# Mutating an antibody Fv against a BrnT family toxin

The target is a bacterial toxin of the BrnT family, and the binder is an antibody Fv.

Target sequence: MQFEWDDNKAKRNERKHRVSFSEAMTSFYDPRQVAFYDVDHSNDEDRDLLLGHSSQGRLLLVSYTLRGNTIRIISARRATRQEEKDYARGI

Starting Fv: VH: QVQLVQSGAEVKKPGASVKVSCKASGYTYTLNLVHWVRQAPGQGLEWMGYINLTSGSAKYNEKFKGKATMTSDTSASTAYMELSSLRSDDTAVYYCARPSESLPGILAYWGQGTTVTVSS VL: DIVMTQSPSTLSASVGDRVTITCKASQSIDKYVAWYQQKPGKAPKLLISDASDLESGVPSRFSGSGSGTEFTLTISSLQPDDFATYFCQQYERRPWTFGQGTKLEIK

Here is the predicted structure of the unmutated complex.
């Protein structure tokens, strides 16, 4: 898998959420990931959500888009308690 | 190894609905996507959208919003597409397709197609 | 939406001929083009990805080239099995779109 992002968004995301996009991309390799996690309003045609454990062991919610053969990361944060329950159920 | 087996042909009246199934087997993908593609008689191919079989979350081509509803049954490894308020111009072959593990946009594996015929 | 325009719509050729099918994108799509072969009554078959990458099991007489807005599929020496309809597809961004198809017929 190939990844890309805006460096300025990555810096703002890390300040706000204490999650680097370098860590966020590792959540895509979680074999139990929930790609297209749909607690979002489903009206965002250009954005998808993933729940997955990073290489650091944290469960992250990652916002991304699919572009060609790359995954463009938009934002990333730690999962809420509800999102942890949803991940455990695999929904 | 990877196989997509679709439900059989359907003949429907205008105004009815139809639900097409696509049972996927083989290796699990990171994104676990199934695409739906339409081909009207004598016509080209149209991408309708895709669904993640794990989450049930779908993204639609705007053209098919309100016409198509994609769902999944994760335990059965099966994707579904329901077409509502059928009209004669919904007559087509409907394919499910899956990407390769590394390239989510490429349609590497295809089902055999399901012919839906809408006639009065 | 990115419009993919194929030319020609129909191509008549003989076994042994070299043929070229062209696909134009309405805006740049980098290298993110796939080519498919479809025979009557069958699902499309992926031939080429990323404009030029030949899929496993596809004969080497098939090749692809291009980037940006213009792409070609070339068959260097036609075989009887190659008479089919060919589609290009862009996957740079959603919605993914196909060309209208090129029917390759025996002369």
């Amino acid at each position: 898998m190939q990844f890309e992002w805006d460096d300025n968004k990555a810096k703002r995301n890390e300040r706000k959420h204490r999650v680097s996009f370098s860590e966020a991309m590792t959540s895509f390799y979680d074999p139990r990931q929930v790609a297209f996690y749909d607690v979002d309003h489903s009206n965002d045609e250009d954005r998808d959500l993933l729940l997955g454990h990073s290489s650091q062991g944290r469960l992250l919610l990652v916002s991304y888009t699919l572009r060609g053969n790359t995954i463009r990361i938009i934002s990333a944060r730690r999962a809420t308690r509800q999102e942890e329950k949803d991940y455990a159920r695999g929904i | 190894q990877v196989q997509l087996v679709q439900s059989g042909a359907e003949v429907k009246k205008p105004g009815a609905s139809v639900k097409v199934s696509c049972k996927a087997s083989g290796y699990t993908y990171t994104l676990n996507l199934v695409h739906w593609v339409r081909q009207a008689p004598g016509q080209g191919l149209e991408w309708m959208g895709y669904i993640n079989l794990t989450s049930g979350s779908a993204k639609y081509n705007e053209k098919f919003k309100g016409k198509a509803t994609m769902t999944s049954d994760t335990s059965a490894s099966t994707a579904y597409m329901e077409l509502s308020s059928l009209r004669s111009d919904d007559t087509a072959v409907y394919y499910c397709a899956r990407p390769s593990e590394s390239l989510p946009g490429i349609l590497a594996y295809w089902g055999q197609g399901t012919t839906v015929t809408v006639s009065s | 939406d990115i419009v993919m325009t194929q030319s020609p719509s129909t191509l008549s050729a003989s076994v042994g001929d070299r043929v070229t099918i062209t696909c134009k994108a309405s805006q740049s799509i980098d290298k993110y083009v796939a080519w498919y072969q479809q025979k009557p009554g069958k699902a499309p078959k992926l031939l080429i990805s990323d404009a030029s990458d030949l899929e496993s099991g596809v004969p080497s007489r098939f090749s692809g080239s291009g980037s940006g807005t213009e792409f070609t599929l070339t068959i260097s020496s036609l075989q009887p099995d190659d008479f089919a309809t060919y589609f290009c597809q862009q996957y740079e961004r959603r919605p993914w779109t196909f060309g209208q198809g090129t029917k390759l017929e025996i002369k």

The site spans the target strands that carry Ala35, Phe36, Asp48 and Leu66, together with the Gly68–Asn69 loop and the N-terminus. Binder residues are marked HC for the heavy chain or LC for the light chain, and unmarked residues belong to the target. Numbering is sequential along each chain and follows no antibody scheme. All structures and changes in binding are computed, and none has been checked by experiment.

Each step mutates the parent, meaning the best design so far, beginning with the starting Fv.

## Step 1: HC Asn52 to Leu and HC Ser55 to Val

Carrying HC Asn52 to Leu and HC Ser55 to Val, the Fv is predicted to bind more weakly than the parent. Both original side chains hydrogen-bond to the backbone of Ala35, and HC Asn52 also rests against Ala35 and Phe36. Aliphatic side chains cannot make those bonds, which may explain the loss. The variant has no reliable modelled pose, however, and the two mutations cannot be judged separately. Neither is kept.

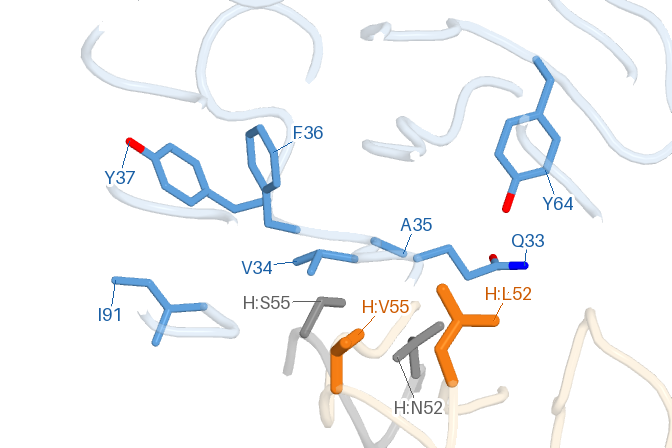
HC Ser55 to Val and HC Asn52 to Leu, with old side chains gray, new ones orange and target residues, including Ala35 and Phe36, blue. Dashes in these pictures mark polar contacts in a single prediction; only those that persist from model to model count as bonds in the text.

## Step 2: HC Tyr50 to Ile and HC Pro104 to Asp

For HC Tyr50 to Ile with HC Pro104 to Asp, the computed verdict on binding is unfavorable. In the parent, HC Tyr50 covers Phe36 and Leu66, and HC Pro104 also lies against Leu66. The new contacts are uncertain, but a smaller side chain and a carboxylate both seem poor company for this hydrophobic patch. The parent stays.

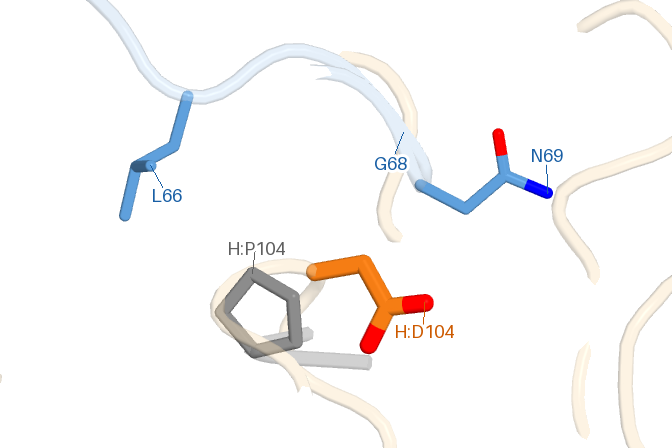
HC Pro104 to Asp, superimposed on the parent's pose, with Leu66, Gly68 and Asn69.

## Step 3: LC Tyr32 to Ser and LC Tyr91 to Ser

If the Fv takes LC Tyr32 to Ser and LC Tyr91 to Ser, its complex is expected to form less readily. Both tyrosines sit against Gly68, and LC Tyr91 shares a main-chain hydrogen bond with it. Glycine lets a ring come close to the backbone, so shortening both residues may leave the loop poorly covered. No dependable pose is available to check this, and the pair is dropped.

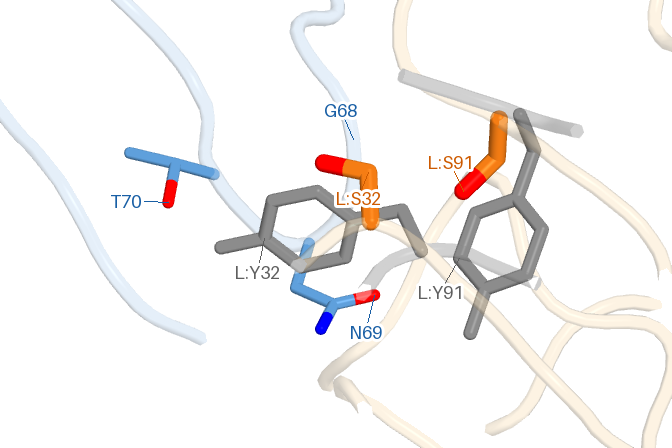
LC Tyr91 to Ser and LC Tyr32 to Ser beside Gly68, Asn69 and Thr70.

## Step 4: HC Ser55 to Trp and LC Arg94 to Tyr

With HC Ser55 to Trp and LC Arg94 to Tyr, the Fv is modelled as a weaker binder than the parent. LC Arg94 forms a salt bridge with Asp48 and a hydrogen bond to the Glu45 backbone, while HC Ser55 bonds to the Ala35 backbone. Tyrosine gives up the charge, and tryptophan may be too large to fit against the strand. Either could matter, since the variant cannot be placed with confidence. The parent is retained.

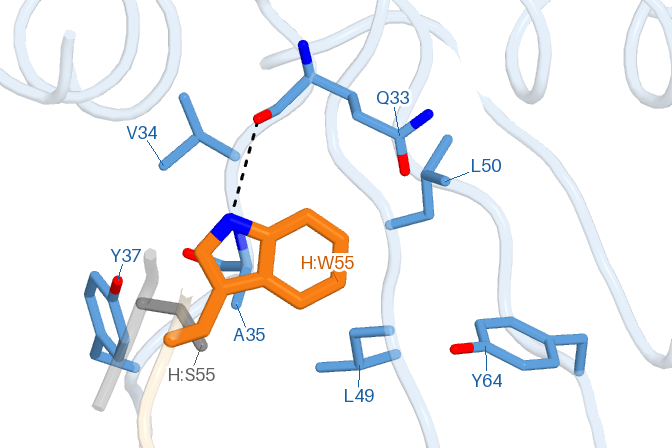
HC Ser55 to Trp with target residues including Gln33, Val34, Ala35 and Tyr37.

## Step 5: HC Thr30 to Ile and LC Lys31 to Asp

The predicted verdict on HC Thr30 to Ile with LC Lys31 to Asp is unfavorable. HC Thr30 leans on Met1 in the parent, and LC Lys31 has no lasting contact with the target. The mutations remove a hydroxyl and reverse a charge, but the resulting pose is uncertain and the contacts do not explain the loss. The starting Fv remains the parent.

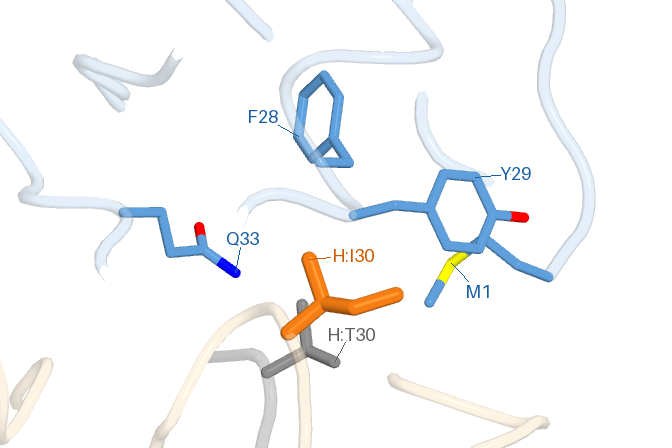
HC Thr30 to Ile with the target's Met1, Phe28, Tyr29 and Gln33.

## Step 6: HC Glu101 to Pro and HC Ile106 to Leu

Given HC Glu101 to Pro and HC Ile106 to Leu, the complex is predicted to form more readily. Neither original CDR-H3 residue holds the target steadily. Nor does the proline, and the leucine only grazes Asn69. The gains lie elsewhere: the HC Gly105 backbone bonds to Asn69, HC Ser55 settles against Phe36, and LC Asp30 forms a salt bridge with Arg67.

The effect therefore looks indirect, perhaps through a better loop conformation or the removal of a negative charge. Both mutations enter the new parent.

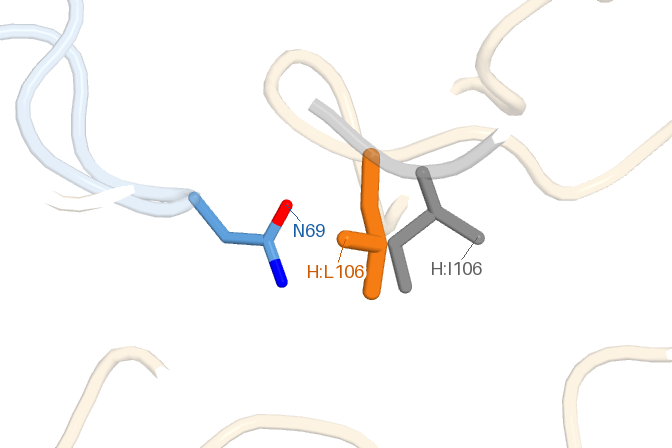
HC Ile106 to Leu beside Asn69.

## Step 7: HC Thr54 to Ile and LC Tyr91 to Thr

Carrying HC Thr54 to Ile and LC Tyr91 to Thr, the Fv is expected to bind more strongly than the parent. HC Thr54 rests on Val34, whereas the isoleucine only brushes Val34 and Gly90. LC Thr91 keeps the main-chain bond to Gly68 without the ring's packing.

CDR-H3 now meets Gly68, through a backbone bond from HC Gly105 and packing from HC Leu106, and HC Lys59 bonds to Tyr37. In exchange, HC Leu103 and HC Gly105 release Asn69, and the LC Asp30 salt bridge goes. The smaller LC side chain may make room for CDR-H3, though neither mutation is tested alone. Both are carried forward.

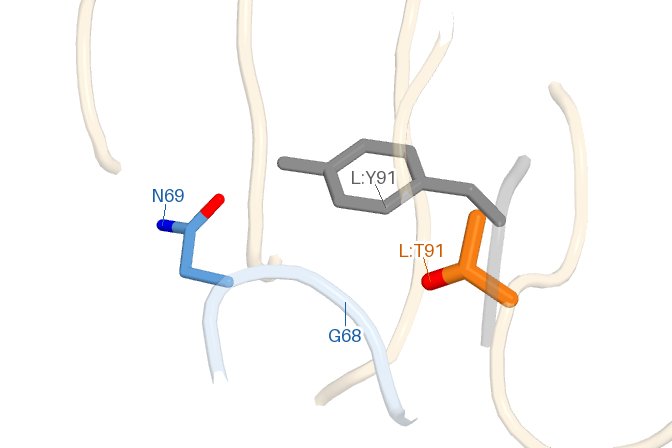
LC Tyr91 to Thr beside Gly68 and Asn69.

## Step 8: HC Tyr50 to Arg and LC Asp50 to Gln

For HC Tyr50 to Arg with LC Asp50 to Gln, the computed verdict is strongly unfavorable. In this parent, HC Tyr50 hydrogen-bonds to Asp48, while LC Asp50 lies against Asn69 and bonds to both its side chain and its backbone. Longer, more flexible replacements may miss that geometry, even though arginine complements Asp48 in charge. Without a trustworthy pose this remains an inference. Both mutations are discarded.

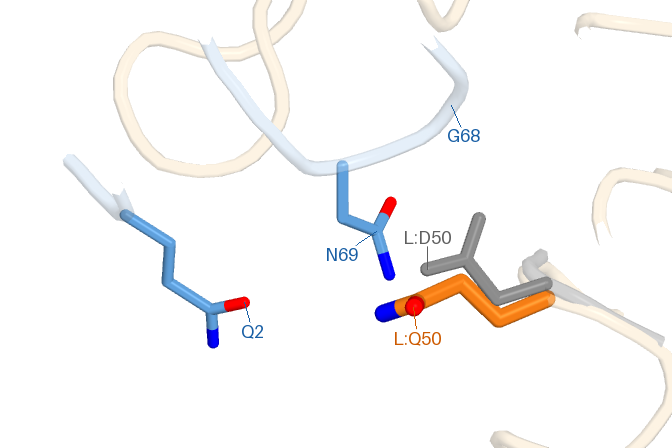
LC Asp50 to Gln, superimposed on the parent's pose, with Gln2, Gly68 and Asn69.

## Step 9: HC Asn52 to Leu and LC Arg94 to His

If the Fv takes HC Asn52 to Leu and LC Arg94 to His, its complex is predicted to form about as readily as the parent's. The leucine extends the packing from Ala35 to Phe36. The histidine stays against Asp46 but trades the arginine's salt bridges with Asp46 and Asp48 for a hydrogen bond to Asp46. HC Thr30 picks up Phe28 and Gln33, while the LC loses some contact with Gly68 and Asn69. Gains and losses plausibly cancel, and the parent stays.

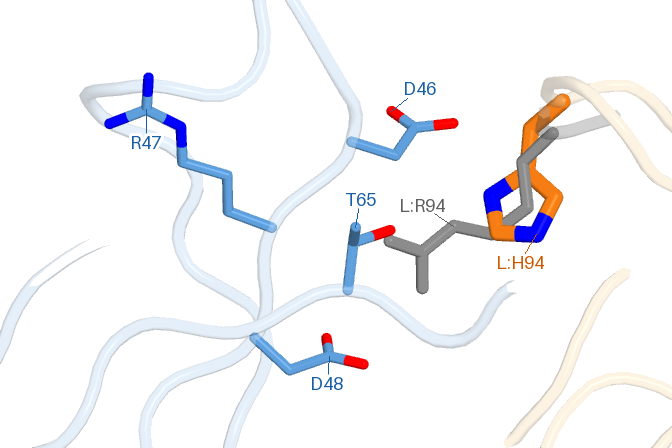
LC Arg94 to His with Asp46, Arg47, Asp48 and Thr65.

## Step 10: HC Asn52 to Tyr

With HC Asn52 to Tyr, the Fv is modelled as a far stronger binder than the parent. The asparagine merely rests on Ala35. The tyrosine lies across Ala35, Phe36 and Asp48, and hydrogen-bonds to Asp48 and Tyr64. It seems well matched to this mixed surface, with a ring for the nonpolar part and a hydroxyl for the polar groups beyond.

HC Tyr29 also meets Met1, and HC Thr30 bonds to Gln33 and the Phe28 backbone, while HC Leu31 leaves Tyr64 and HC Lys59 loses its bond to Tyr37. This lone mutation earns the credit and joins the parent.

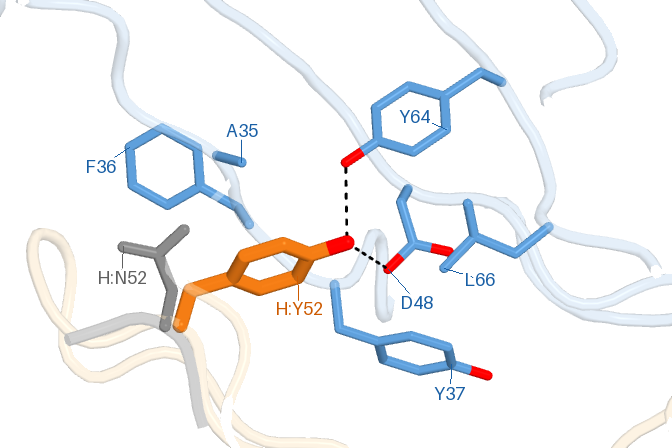
HC Asn52 to Tyr among target residues including Ala35, Phe36, Asp48 and Tyr64.

## Step 11: HC Tyr29 to Phe and HC Tyr52 to Trp

The predicted verdict on HC Tyr29 to Phe with HC Tyr52 to Trp is unfavorable. The phenylalanine keeps the contact with Met1. The tryptophan keeps the packing and the bond to Asp48, but presses against Tyr64 instead of bonding to it. HC Thr30 gains contact with the target's Tyr29, and LC Thr91 loses a bond to Gly68. The missing bond to Tyr64 is a plausible cause, although the mutations are not separated. The parent keeps both tyrosines.

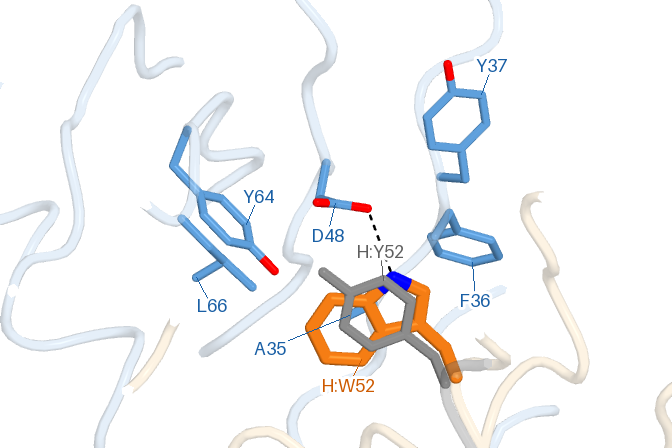
HC Tyr52 to Trp among target residues including Phe36, Asp48 and Tyr64.

## Step 12: HC Tyr52 to Asn and LC Thr91 to Tyr

After the reversions HC Tyr52 to Asn and LC Thr91 to Tyr, the complex is expected to form far less readily. The asparagine hardly reaches Ala35 and gives up Phe36, Asp48 and Tyr64. LC Tyr91 keeps the main-chain bond to Gly68 and packs there again, but lacks the threonine's side-chain bond.

HC Tyr29 and HC Thr30 lose contacts, while HC Leu31, HC Leu103 and HC Pro104 gain packing on Tyr64, Asn69 and Leu66, respectively. Step 10 suggests that losing HC Tyr52 accounts for much of the drop. The parent is unchanged.

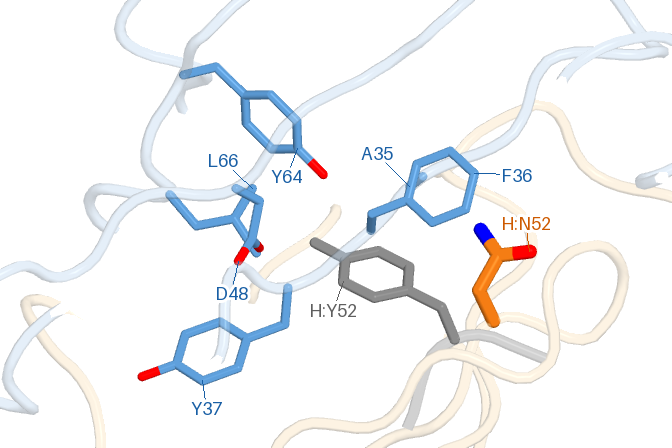
HC Tyr52 to Asn with target residues including Ala35, Phe36, Asp48 and Tyr64.

## Step 13: HC Ser102 to Gly

Carrying HC Ser102 to Gly, the Fv is predicted to bind much like the parent. Either residue only skims Asn69, so the hydroxyl appears dispensable. The packing by HC Leu31, HC Leu103 and HC Pro104 seen in step 12 recurs, and HC Tyr29 and HC Thr30 let go of Met1 and Gln33. These surrounding contacts can apparently be exchanged at little cost. The glycine is not adopted.

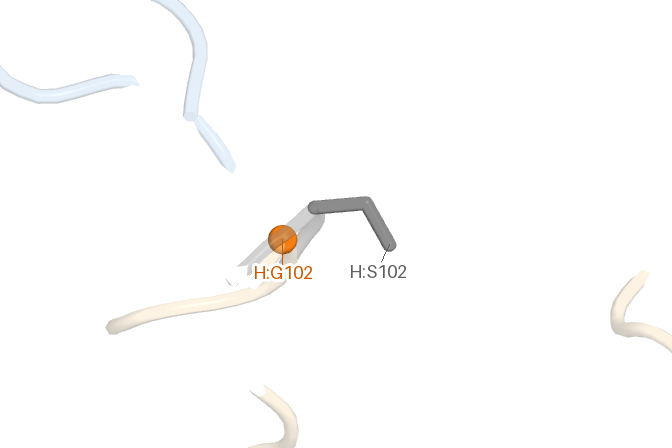
HC Ser102 to Gly, with no target residue near enough to be drawn.

## Step 14: HC Ala58 to Leu

For HC Ala58 to Leu, the computed verdict is neutral. Both side chains make only glancing contact with Tyr37, so the added bulk seems to find nothing to fill. New hydrogen bonds join LC Ser49 to Asn69 and LC Arg94 to the Asp46 backbone, while contacts with Met1, Gln33 and Gly68 thin out. The alanine stays.

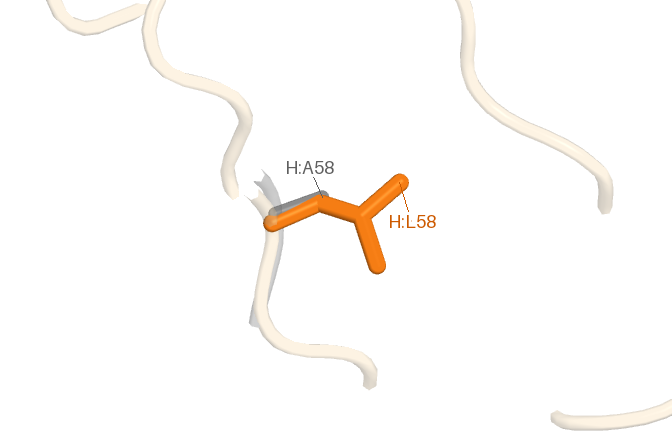
HC Ala58 to Leu, with no target residue close enough to show.

## Step 15: LC Ser49 to Asn

If the Fv takes LC Ser49 to Asn, its complex is predicted to form about as readily as before. This framework position goes from a faint touch on Asn69 to a hydrogen bond, and LC Tyr32 bonds to Glu4, but LC Asp50 stops packing against Asn69. Another polar partner may add little where Asn69 is already well served. The mutation is not kept.

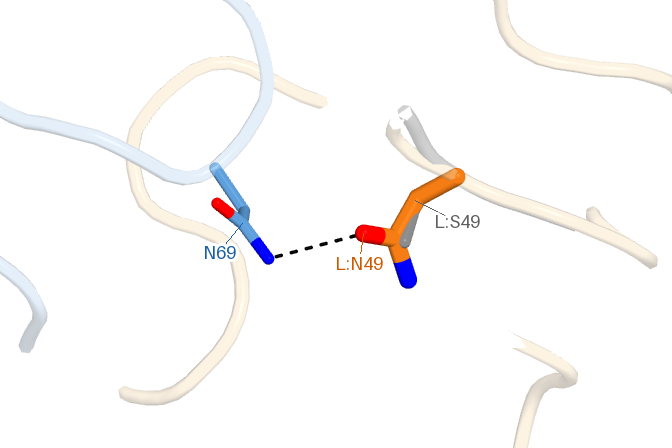
LC Ser49 to Asn beside Asn69.

## The final design and what the target wants

The best design comes from step 10 and is predicted to bind far better than the starting Fv, with a confidently modelled interface. It carries HC Asn52 to Tyr, HC Thr54 to Ile, HC Glu101 to Pro, HC Ile106 to Leu and LC Tyr91 to Thr.

Final Fv: VH: QVQLVQSGAEVKKPGASVKVSCKASGYTYTLNLVHWVRQAPGQGLEWMGYIYLISGSAKYNEKFKGKATMTSDTSASTAYMELSSLRSDDTAVYYCARPSPSLPGLLAYWGQGTTVTVSS VL: DIVMTQSPSTLSASVGDRVTITCKASQSIDKYVAWYQQKPGKAPKLLISDASDLESGVPSRFSGSGSGTEFTLTISSLQPDDFATYFCQQTERRPWTFGQGTKLEIK

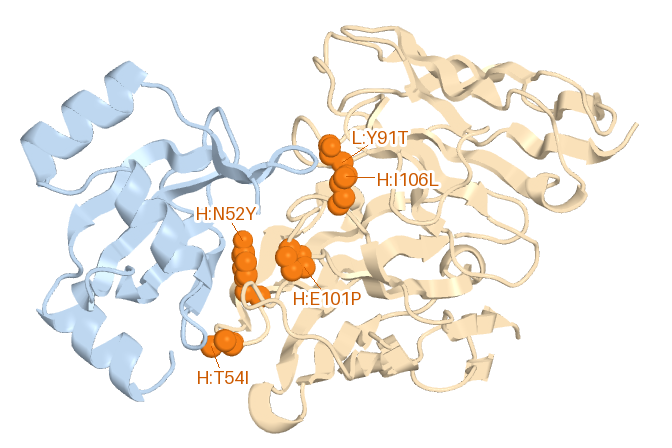
The whole final complex, with the target pale blue, the binder pale orange and side chains that differ from the start as orange spheres.

The predictions most clearly favor tyrosine at HC 52, where it covers Ala35 and Phe36 and bonds to Asp48 and Tyr64. Around it, the favored design has small polar side chains, HC Ser55 and HC Ser57, along the strand backbone, and nonpolar HC Ile54 on Val34. The acidic Asp46 and Asp48 are met by the positive charges of LC Arg94 and HC Lys59 and the hydroxyl of HC Tyr50.

At Gly68 and Asn69, the predictions favor backbone hydrogen bonds and short polar side chains, supplied by HC Gly105, LC Thr91 and LC Asp50, with HC Pro104 and HC Leu106 packed alongside. HC Pro101 adds a backbone bond to Met1.

On the less specific evidence of paired mutations, the predictions argue against hydrophobic replacements at HC 55, tryptophan at HC 52, aspartate at HC 104, replacing HC Tyr50 or LC Asp50, and putting serine at both LC 32 and LC 91. Extra bulk at HC 58 or another hydrogen bond from LC 49 brings no predicted gain.